Side-chain requirements for a nanobody against a tail assembly chaperone

The target is a tail assembly chaperone found in metagenomic data, possibly a single domain of the full protein. The starting binder is a nanobody (VHH), and residues are numbered sequentially along each chain rather than by an antibody convention.

Target: MRKIKIEKWKSKVPKYDEGKIVGTEDKDEDLLIAFNVLIANKKPEEMPRGLDKFRTFGRLSKAFEKADETGFLELEEADYKFLKDSIEKDVPASWGMNANIMKAMEEFLDAKAEE

Starting design: QVQLVESGGGLVQAGDSLRLSCAASGLTSSIYAMGWFRQAPGREREFVASILWKSGTTYGTDSVKGRFAISRDNAKNTMYLQMNSLKPEDTAVYYCAADRFLVLRQDADYWGQGTQVTVSS

Backbone model:
């Protein structure tokens, strides 16, 4: 079991009214959003298959929901490894220029296994 | 049986806005996420945005960040994609998807038939 603190940061985005920019607004972002983007763009052949799919994403869904509530992502070792592999293989190059995402990913990779 | 029907696609000019709708019927309590994917000719299907059905939390891919906004109307079982500052590279068939997991995936459980969005320069 690994426990990762999920810290939010702010990104500025345009605010629209009827298709026109009327200002900017802050949007909360965090590592959970980053993982959702990574997973949503995975090809089917890169994902768990069959029953393993339902077990993995069932556990991940519960872990993500709890993390939104508690601020901590708690992962079994298999799920930690799945997410770690996604970071190592699939991170967009643009994320290397984002200090917040990089810090969050480094903290995820430094998380220690707990008994 | 879950059915998803997209509407609101069309031909627009660069810089225009467009709002897509996804009407859902037959939703069960096991559906936790809905969202949008898109596929341009000759390209792989890519994630656009999703919303967690219970919490309303939204997320989207970097290429549309700040331009597109996903929302829902639970009374109508309808999800929307507001697309602003459209660019020719946004031209694609847009697909509505729904899934039993909070993390939307390329092999999501349910898909609509798609609606064409074409952005001319």
């Amino acid at each position: 079991m690994r426990k990762i603190k999920i810290e939010k940061w702010k990104s500025k985005v345009p605010k629209y009214d009827e298709g026109k920019i009327v200002g900017t607004e802050d949007k909360d972002e965090d590592l959970l959003i980053a993982f959702n983007v990574l997973i949503a763009n995975k090809k089917p052949e890169e994902m768990p298959r069959g029953l393993d799919k339902f077990r993995t994403f069932g556990r991940l869904s519960k872990a993500f929901e709890k993390a939104d509530e508690t601020g901590f992502l708690e992962l079994e070792e298999a799920d930690y490894k799945f997410l770690k592999d996604s970071i190592e293989k699939d991170v967009p190059a643009s994320w290397g220029m984002n200090a917040n995402i990089m810090k969050a990913m480094e903290e995820f990779l430094d998380a220690k296994a707990e008994e | 049986q879950v059915q998803l029907v997209e509407s609101g696609g069309g031909l627009v000019q660069a810089g225009d806005s467009l709002r897509l709708s996804c009407a859902a019927s037959g939703l069960t309590s096991s559906i936790y996420a809905m969202g949008w994917f898109r596929q341009a000719p000759g390209r792989e299907r890519e994630f656009v945005a999703s919303i967690l059905w219970k919490s309303g939390t939204t997320y989207g891919t970097d290429s549309v960040k700040g331009r597109f906004a996903i929302s829902r109307d639970n009374a109508k079982n309808t999800m929307y994609l507001q697309m602003n500052s459209l660019k020719p590279e946004d031209t694609a068939v847009y697909y509505c998807a729904a899934d039993r997991f909070l993390v939307l995936r390329q092999d999501a459980d349910y898909w609509g038939q798609g609606t064409q969005v074409t952005v001319s320069s």

All structures and changes in binding described here come from computation, not experiment.

The starting design lays its CDR3 against the target's helices. Binder F101 rests on target F54, F57 and G58, L102 on S61 and E65, and V103 on N36, I39 and F64, while binder D107 pairs with target K53. In CDR2, Y59 lies against target I33 and N36, and K54 forms a salt bridge with target E65. The framework also takes part, with binder F47 on target V37 and A40 and binder E44 paired with target K43. Each trial mutates the binder and is compared with the current lead, initially this design.

1. When R100Y and R105D are put into CDR3, predicted affinity for the target holds. Aspartate at 105 replaces a like-charge encounter with target K53 by a salt bridge, but gives up the arginine's contact with target F57. Tyrosine at 100 loses the contact R100 makes with target F54. Gains and losses may cancel, and neither mutation is kept.

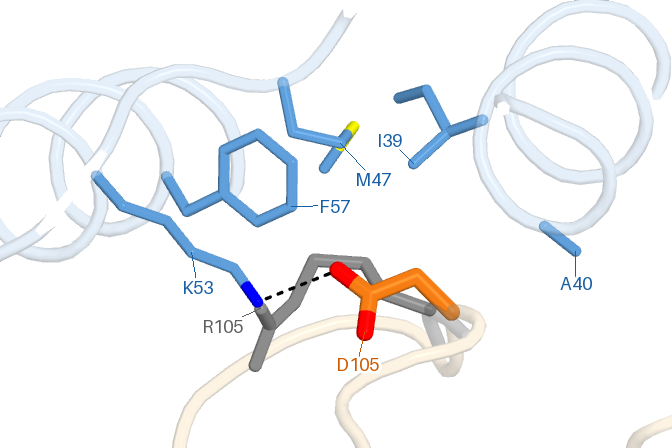
R105D near target M47, K53 and F57, with the old side chain in gray, the new one in orange and target residues in blue. These views use one predicted model apiece and draw its polar contacts as dashes; the text counts only contacts that most of the models share.

2. Under the Y59K and F101L variant, interaction with the target is predicted to be strongly disfavoured. No reliable binding arrangement emerges. The pair removes two aromatic rings, one from target I33 and N36 in the CDR2 contact and one from target F54, F57 and G58 in the CDR3 contact. Their separate effects cannot be told apart here, and the starting design remains the current lead.

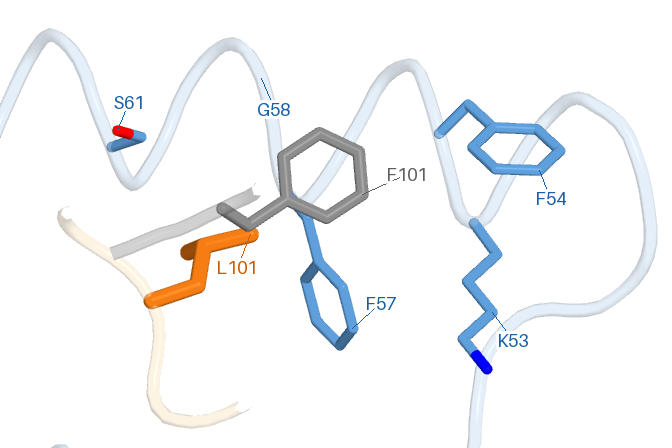
F101L with target F54, F57, G58 and S61.

3. Provided S55K is present in CDR2, the binder's hold on the target is expected to tighten. The serine has no lasting contact, whereas the lysine forms a salt bridge with target D68. That residue belongs to an acidic patch with E65 and E69, which a long, positive side chain is plausibly well suited to reach. This variant becomes the current lead.

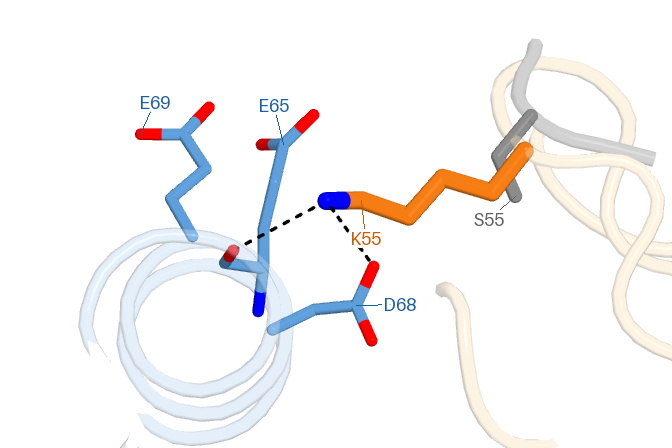
S55K beside target E65, D68 and E69.

4. In the V103D variant, the modelled interaction is greatly weakened. The valine in CDR3 nestles against target N36, I39 and F64; with aspartate, the complex cannot be modelled with confidence. The likely cause is the cost of stripping water from a charged group in a largely nonpolar site. Valine is retained.

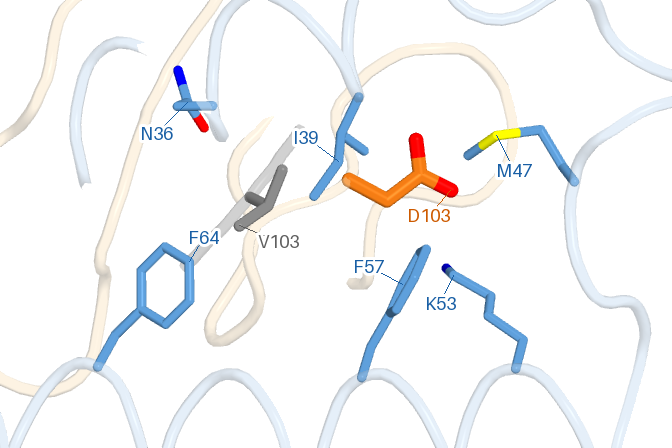
V103D among target N36, I39, F57 and F64.

5. When K54R is put into CDR2, predicted affinity falls. In the current lead, K54 no longer maintains its original salt bridge with target E65, and the arginine finds no stable partner either. The contacts do not explain the decline, and the lysine stays.

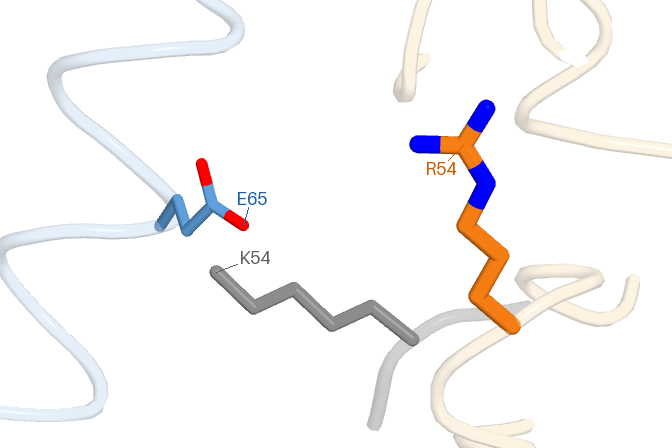
K54R near target E65.

6. Under the V103T and L104P variant of CDR3, the computed interaction is disfavoured. Threonine still meets target N36 and I39 but exchanges F64 for A40, and position 104 only grazes the target with either residue. The salt bridge from binder E44 to target K43 also disappears. A hydroxyl in a nonpolar site or a proline constraining the loop could be responsible, and both mutations are dropped.

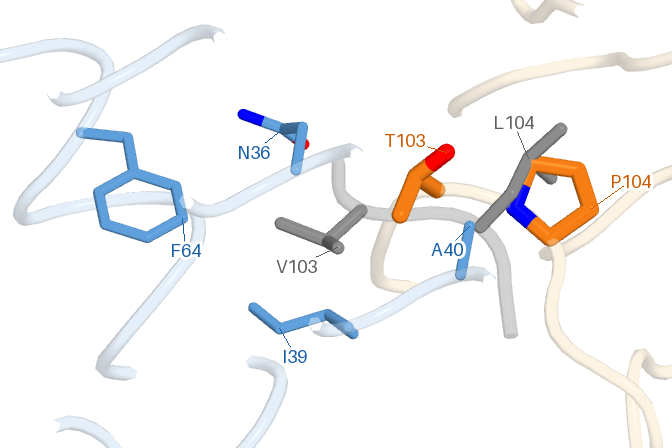
V103T and L104P with target N36, I39, A40 and F64.

7. Provided Y59S is present in CDR2, the binder's predicted grip is about unchanged. The tyrosine lies against target I33 and N36, which the serine merely brushes. Its neighbours appear to compensate: binder T57 reaches target I33, and the backbone of T58 hydrogen-bonds to target K27. The ring thus seems dispensable, although the current lead keeps it.

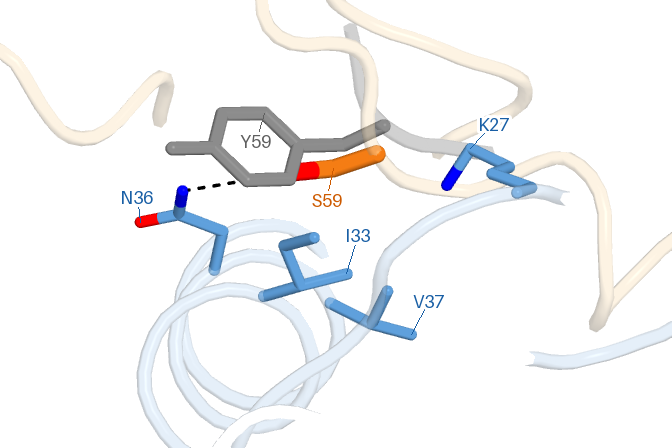
Y59S with target K27, I33, N36 and V37.

8. In the K55N variant, the predicted interaction is much weaker. Asparagine, shorter and uncharged, hardly reaches target D68, and the salt bridge is gone. Binder T57 and Y59 gain contacts with target I33 and N36, respectively, but these evidently do not make up for losing a firm contact with the acidic patch. K55 is retained.

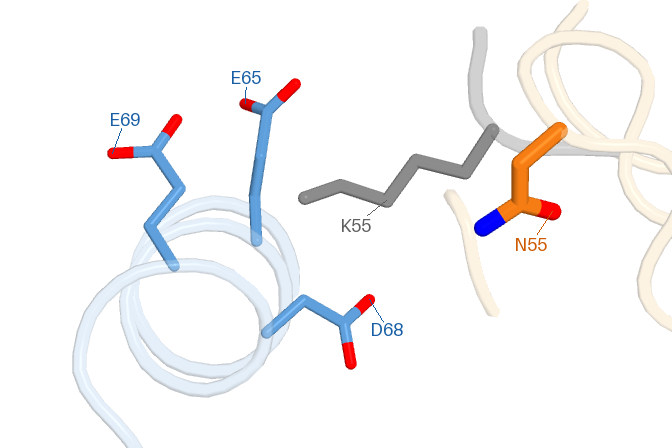
K55N beside target E65, D68 and E69.

9. When K55G and L102A are put into the binder, predicted affinity falls sharply. Glycine in CDR2 forfeits the salt bridge with target D68. Alanine in CDR3 preserves the backbone hydrogen bond to target S61 but no longer reaches E65, and binder Y59 also leaves target I33 and N36. Both truncations withdraw side chains from the same helix, though their shares of the loss are unknown. Neither is carried forward.

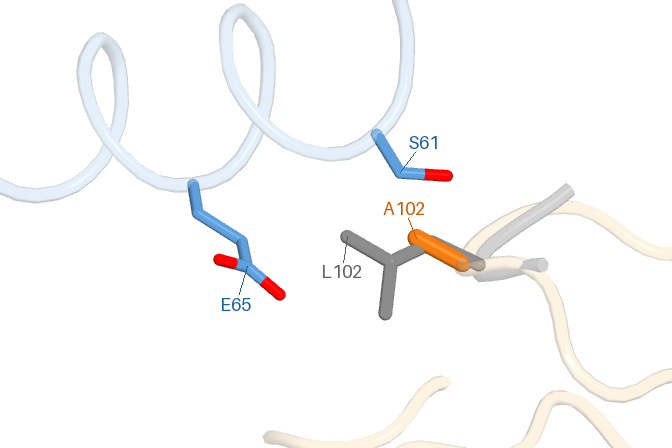
L102A with target S61 and E65.

10. Under the L102R variant, interaction with the target is predicted to be favoured. The arginine in CDR3 keeps the leucine's contacts with target S61 and E65, and adds packing against F64, hydrogen bonds to N36 and a salt bridge with D68. Binder K55 loses its own bridge to D68 but stays against that residue. Arginine probably suits this site because its long stem can pack while its charged tip engages polar partners. The variant becomes the current lead.

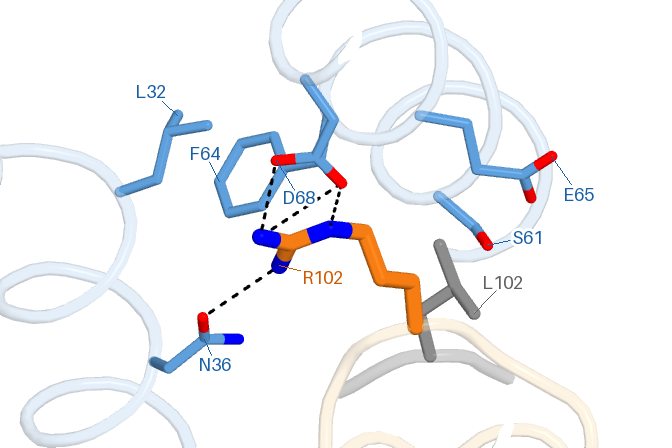
L102R among target N36, S61, F64, E65 and D68.

11. Provided K55I and R102G are present, the binder's hold is expected to loosen greatly. No dependable pose is found. Glycine eliminates the side-chain contacts of R102 with target N36, F64, E65 and D68, while isoleucine replaces the lysine lying against D68. Removing both positive charges from the acidic patch is a plausible cause, but neither mutation is isolated. The current lead stands.

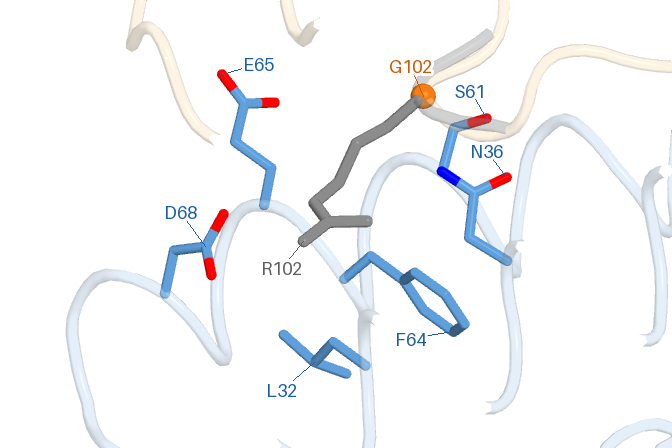
R102G among target N36, S61, F64, E65 and D68.

12. In the Y32K and M34R variant of CDR1, the modelled interaction is strengthened. Lysine at 32 lies against target E65 as the tyrosine does, and adds a salt bridge to it. Binder K55 now pairs with target E69, so each acid in the patch has a basic partner. Position 34 makes no sustained contact before or after. The lysine offers the more obvious explanation, but a contribution from R34 cannot be excluded, and both enter the current lead.

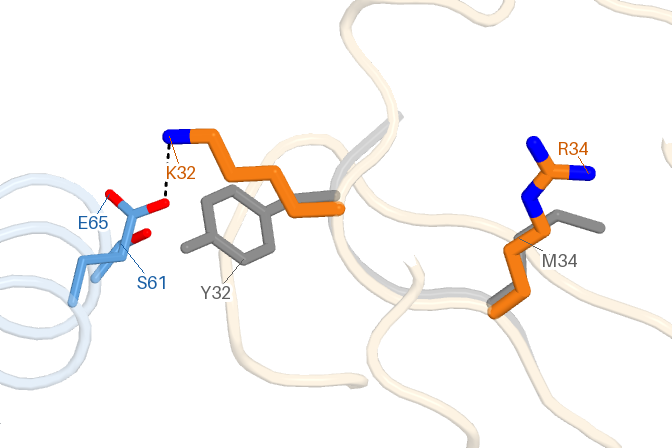
Y32K and M34R with target S61 and E65.

13. When K55F is put into CDR2, predicted affinity holds. The lysine's salt bridge with target E69 and its hydrogen bond to the D68 backbone give way to a ring resting on D68. Meanwhile, binder K54 takes over the bridge to E69. With K32 and R102 also present, the charge at 55 appears replaceable by a bulky residue that stays in contact. The current lead keeps K55.

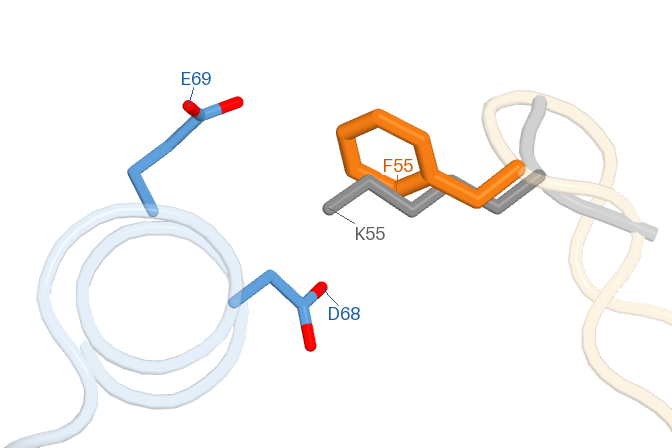
K55F beside target D68 and E69.

14. Under the Q106Y variant, the computed interaction is essentially unaffected. The glutamine in CDR3 hydrogen-bonds to the backbone of target A40 and touches P44, whereas the tyrosine spreads over A40, K42, K43 and P44. Broader packing seems only to offset the lost hydrogen bond, together with one lost between the binder R102 backbone and target N36. The mutation is not adopted.

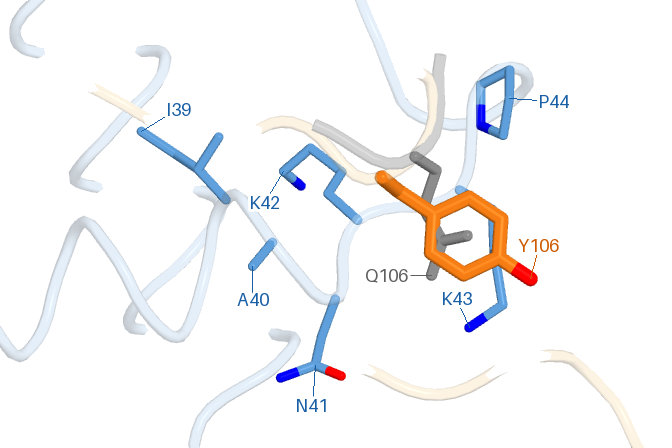
Q106Y along target A40, K42, K43 and P44.

15. Provided F101R is present in CDR3, the binder's grip is predicted to stay much the same. The arginine maintains contact with target F57 and S61 but loses F54 and G58. Its long aliphatic portion may stand in for part of the ring, suggesting that this position need not be aromatic. F101 remains in the current lead.

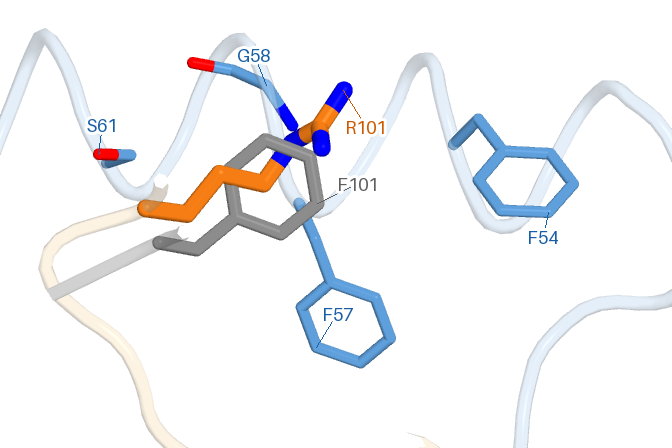
F101R with target F54, F57, G58 and S61.

16. In the Y59R variant, the predicted interaction is severely weakened. The tyrosine in CDR2 covers target I33, N36 and V37, and with arginine no convincing complex is obtained. Since serine is tolerated in trial 7, loss of the ring is unlikely to be the whole reason. A long, positive side chain may be unsuited to this partly nonpolar surface near target K27, which would also fit the result with Y59K in trial 2. Tyrosine stays.

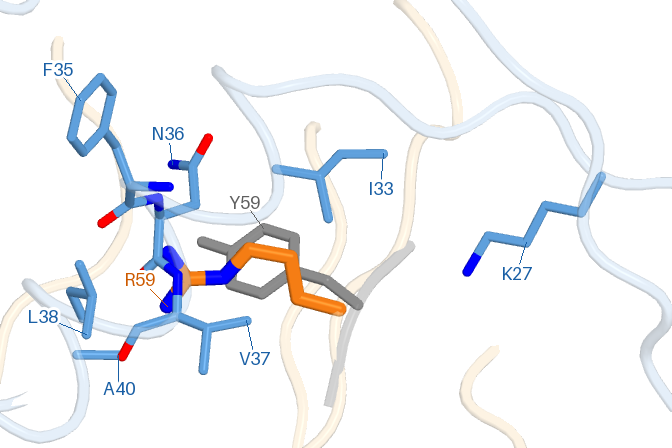
Y59R laid onto the earlier design's pose, with target K27, I33, N36 and V37.

17. When R102K is put into CDR3, predicted affinity falls. The lysine keeps the backbone hydrogen bond to target S61 but loses the arginine's contacts with N36, F64 and D68. It pairs instead with target E65, while binder K32 and K55 lose their bridges to E65 and E69. Charge alone therefore seems insufficient; the reach and hydrogen-bonding capacity of arginine probably matter too. R102 is retained.

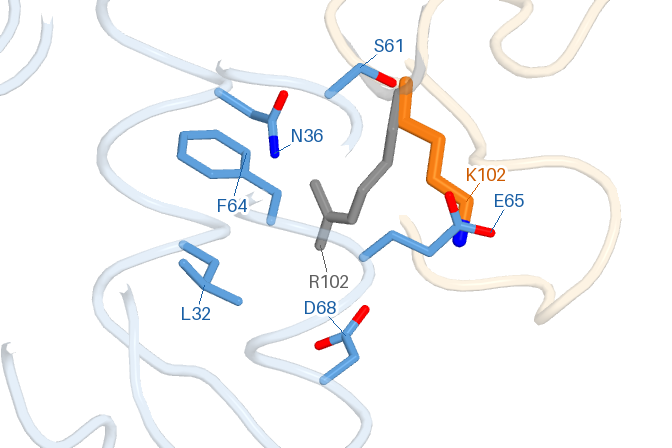
R102K among target N36, S61, F64, E65 and D68.

The best design overall is that of trial 12, carrying Y32K, M34R, S55K and L102R. Its interface is modelled with confidence, and it is predicted to bind far better than the starting design.

Final design: QVQLVESGGGLVQAGDSLRLSCAASGLTSSIKARGWFRQAPGREREFVASILWKKGTTYGTDSVKGRFAISRDNAKNTMYLQMNSLKPEDTAVYYCAADRFRVLRQDADYWGQGTQVTVSS

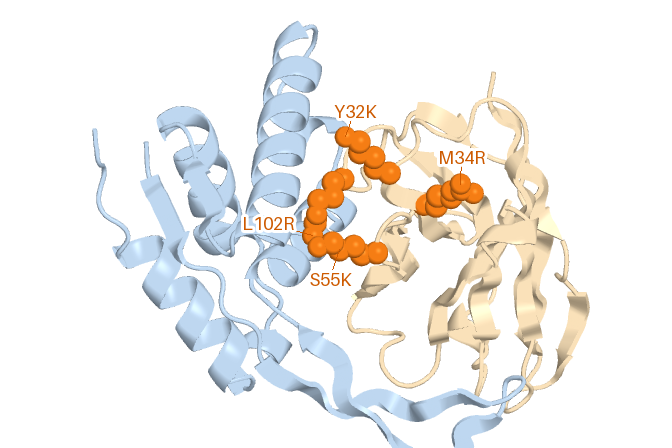
The final complex, with the target in pale blue, the binder in pale orange and the side chains that differ from the start as orange spheres.

The predictions favour a binder that combines charge complementarity with nonpolar packing. Target E65, D68 and E69 are best met by long, basic side chains, here binder K32, R102 and K55, respectively. Arginine is preferred to lysine or leucine at 102, where it also engages target N36 and F64. Position 55 favours lysine over serine or asparagine, although phenylalanine serves once the other basic residues are in place. Next to this patch, target I39, F57 and F64 favour a hydrophobic residue such as valine at binder 103. Binder F101 covers target F54 and F57 but can give way to arginine, and position 106 accepts glutamine or tyrosine.

The predictions disfavour aspartate at 103, the pairing of T103 with P104, and stripping the side chains that face the acidic patch. Nor is a basic residue welcome everywhere: arginine fares worse than lysine at 54, and position 59, facing target I33, N36 and V37, is best left uncharged, as tyrosine or serine.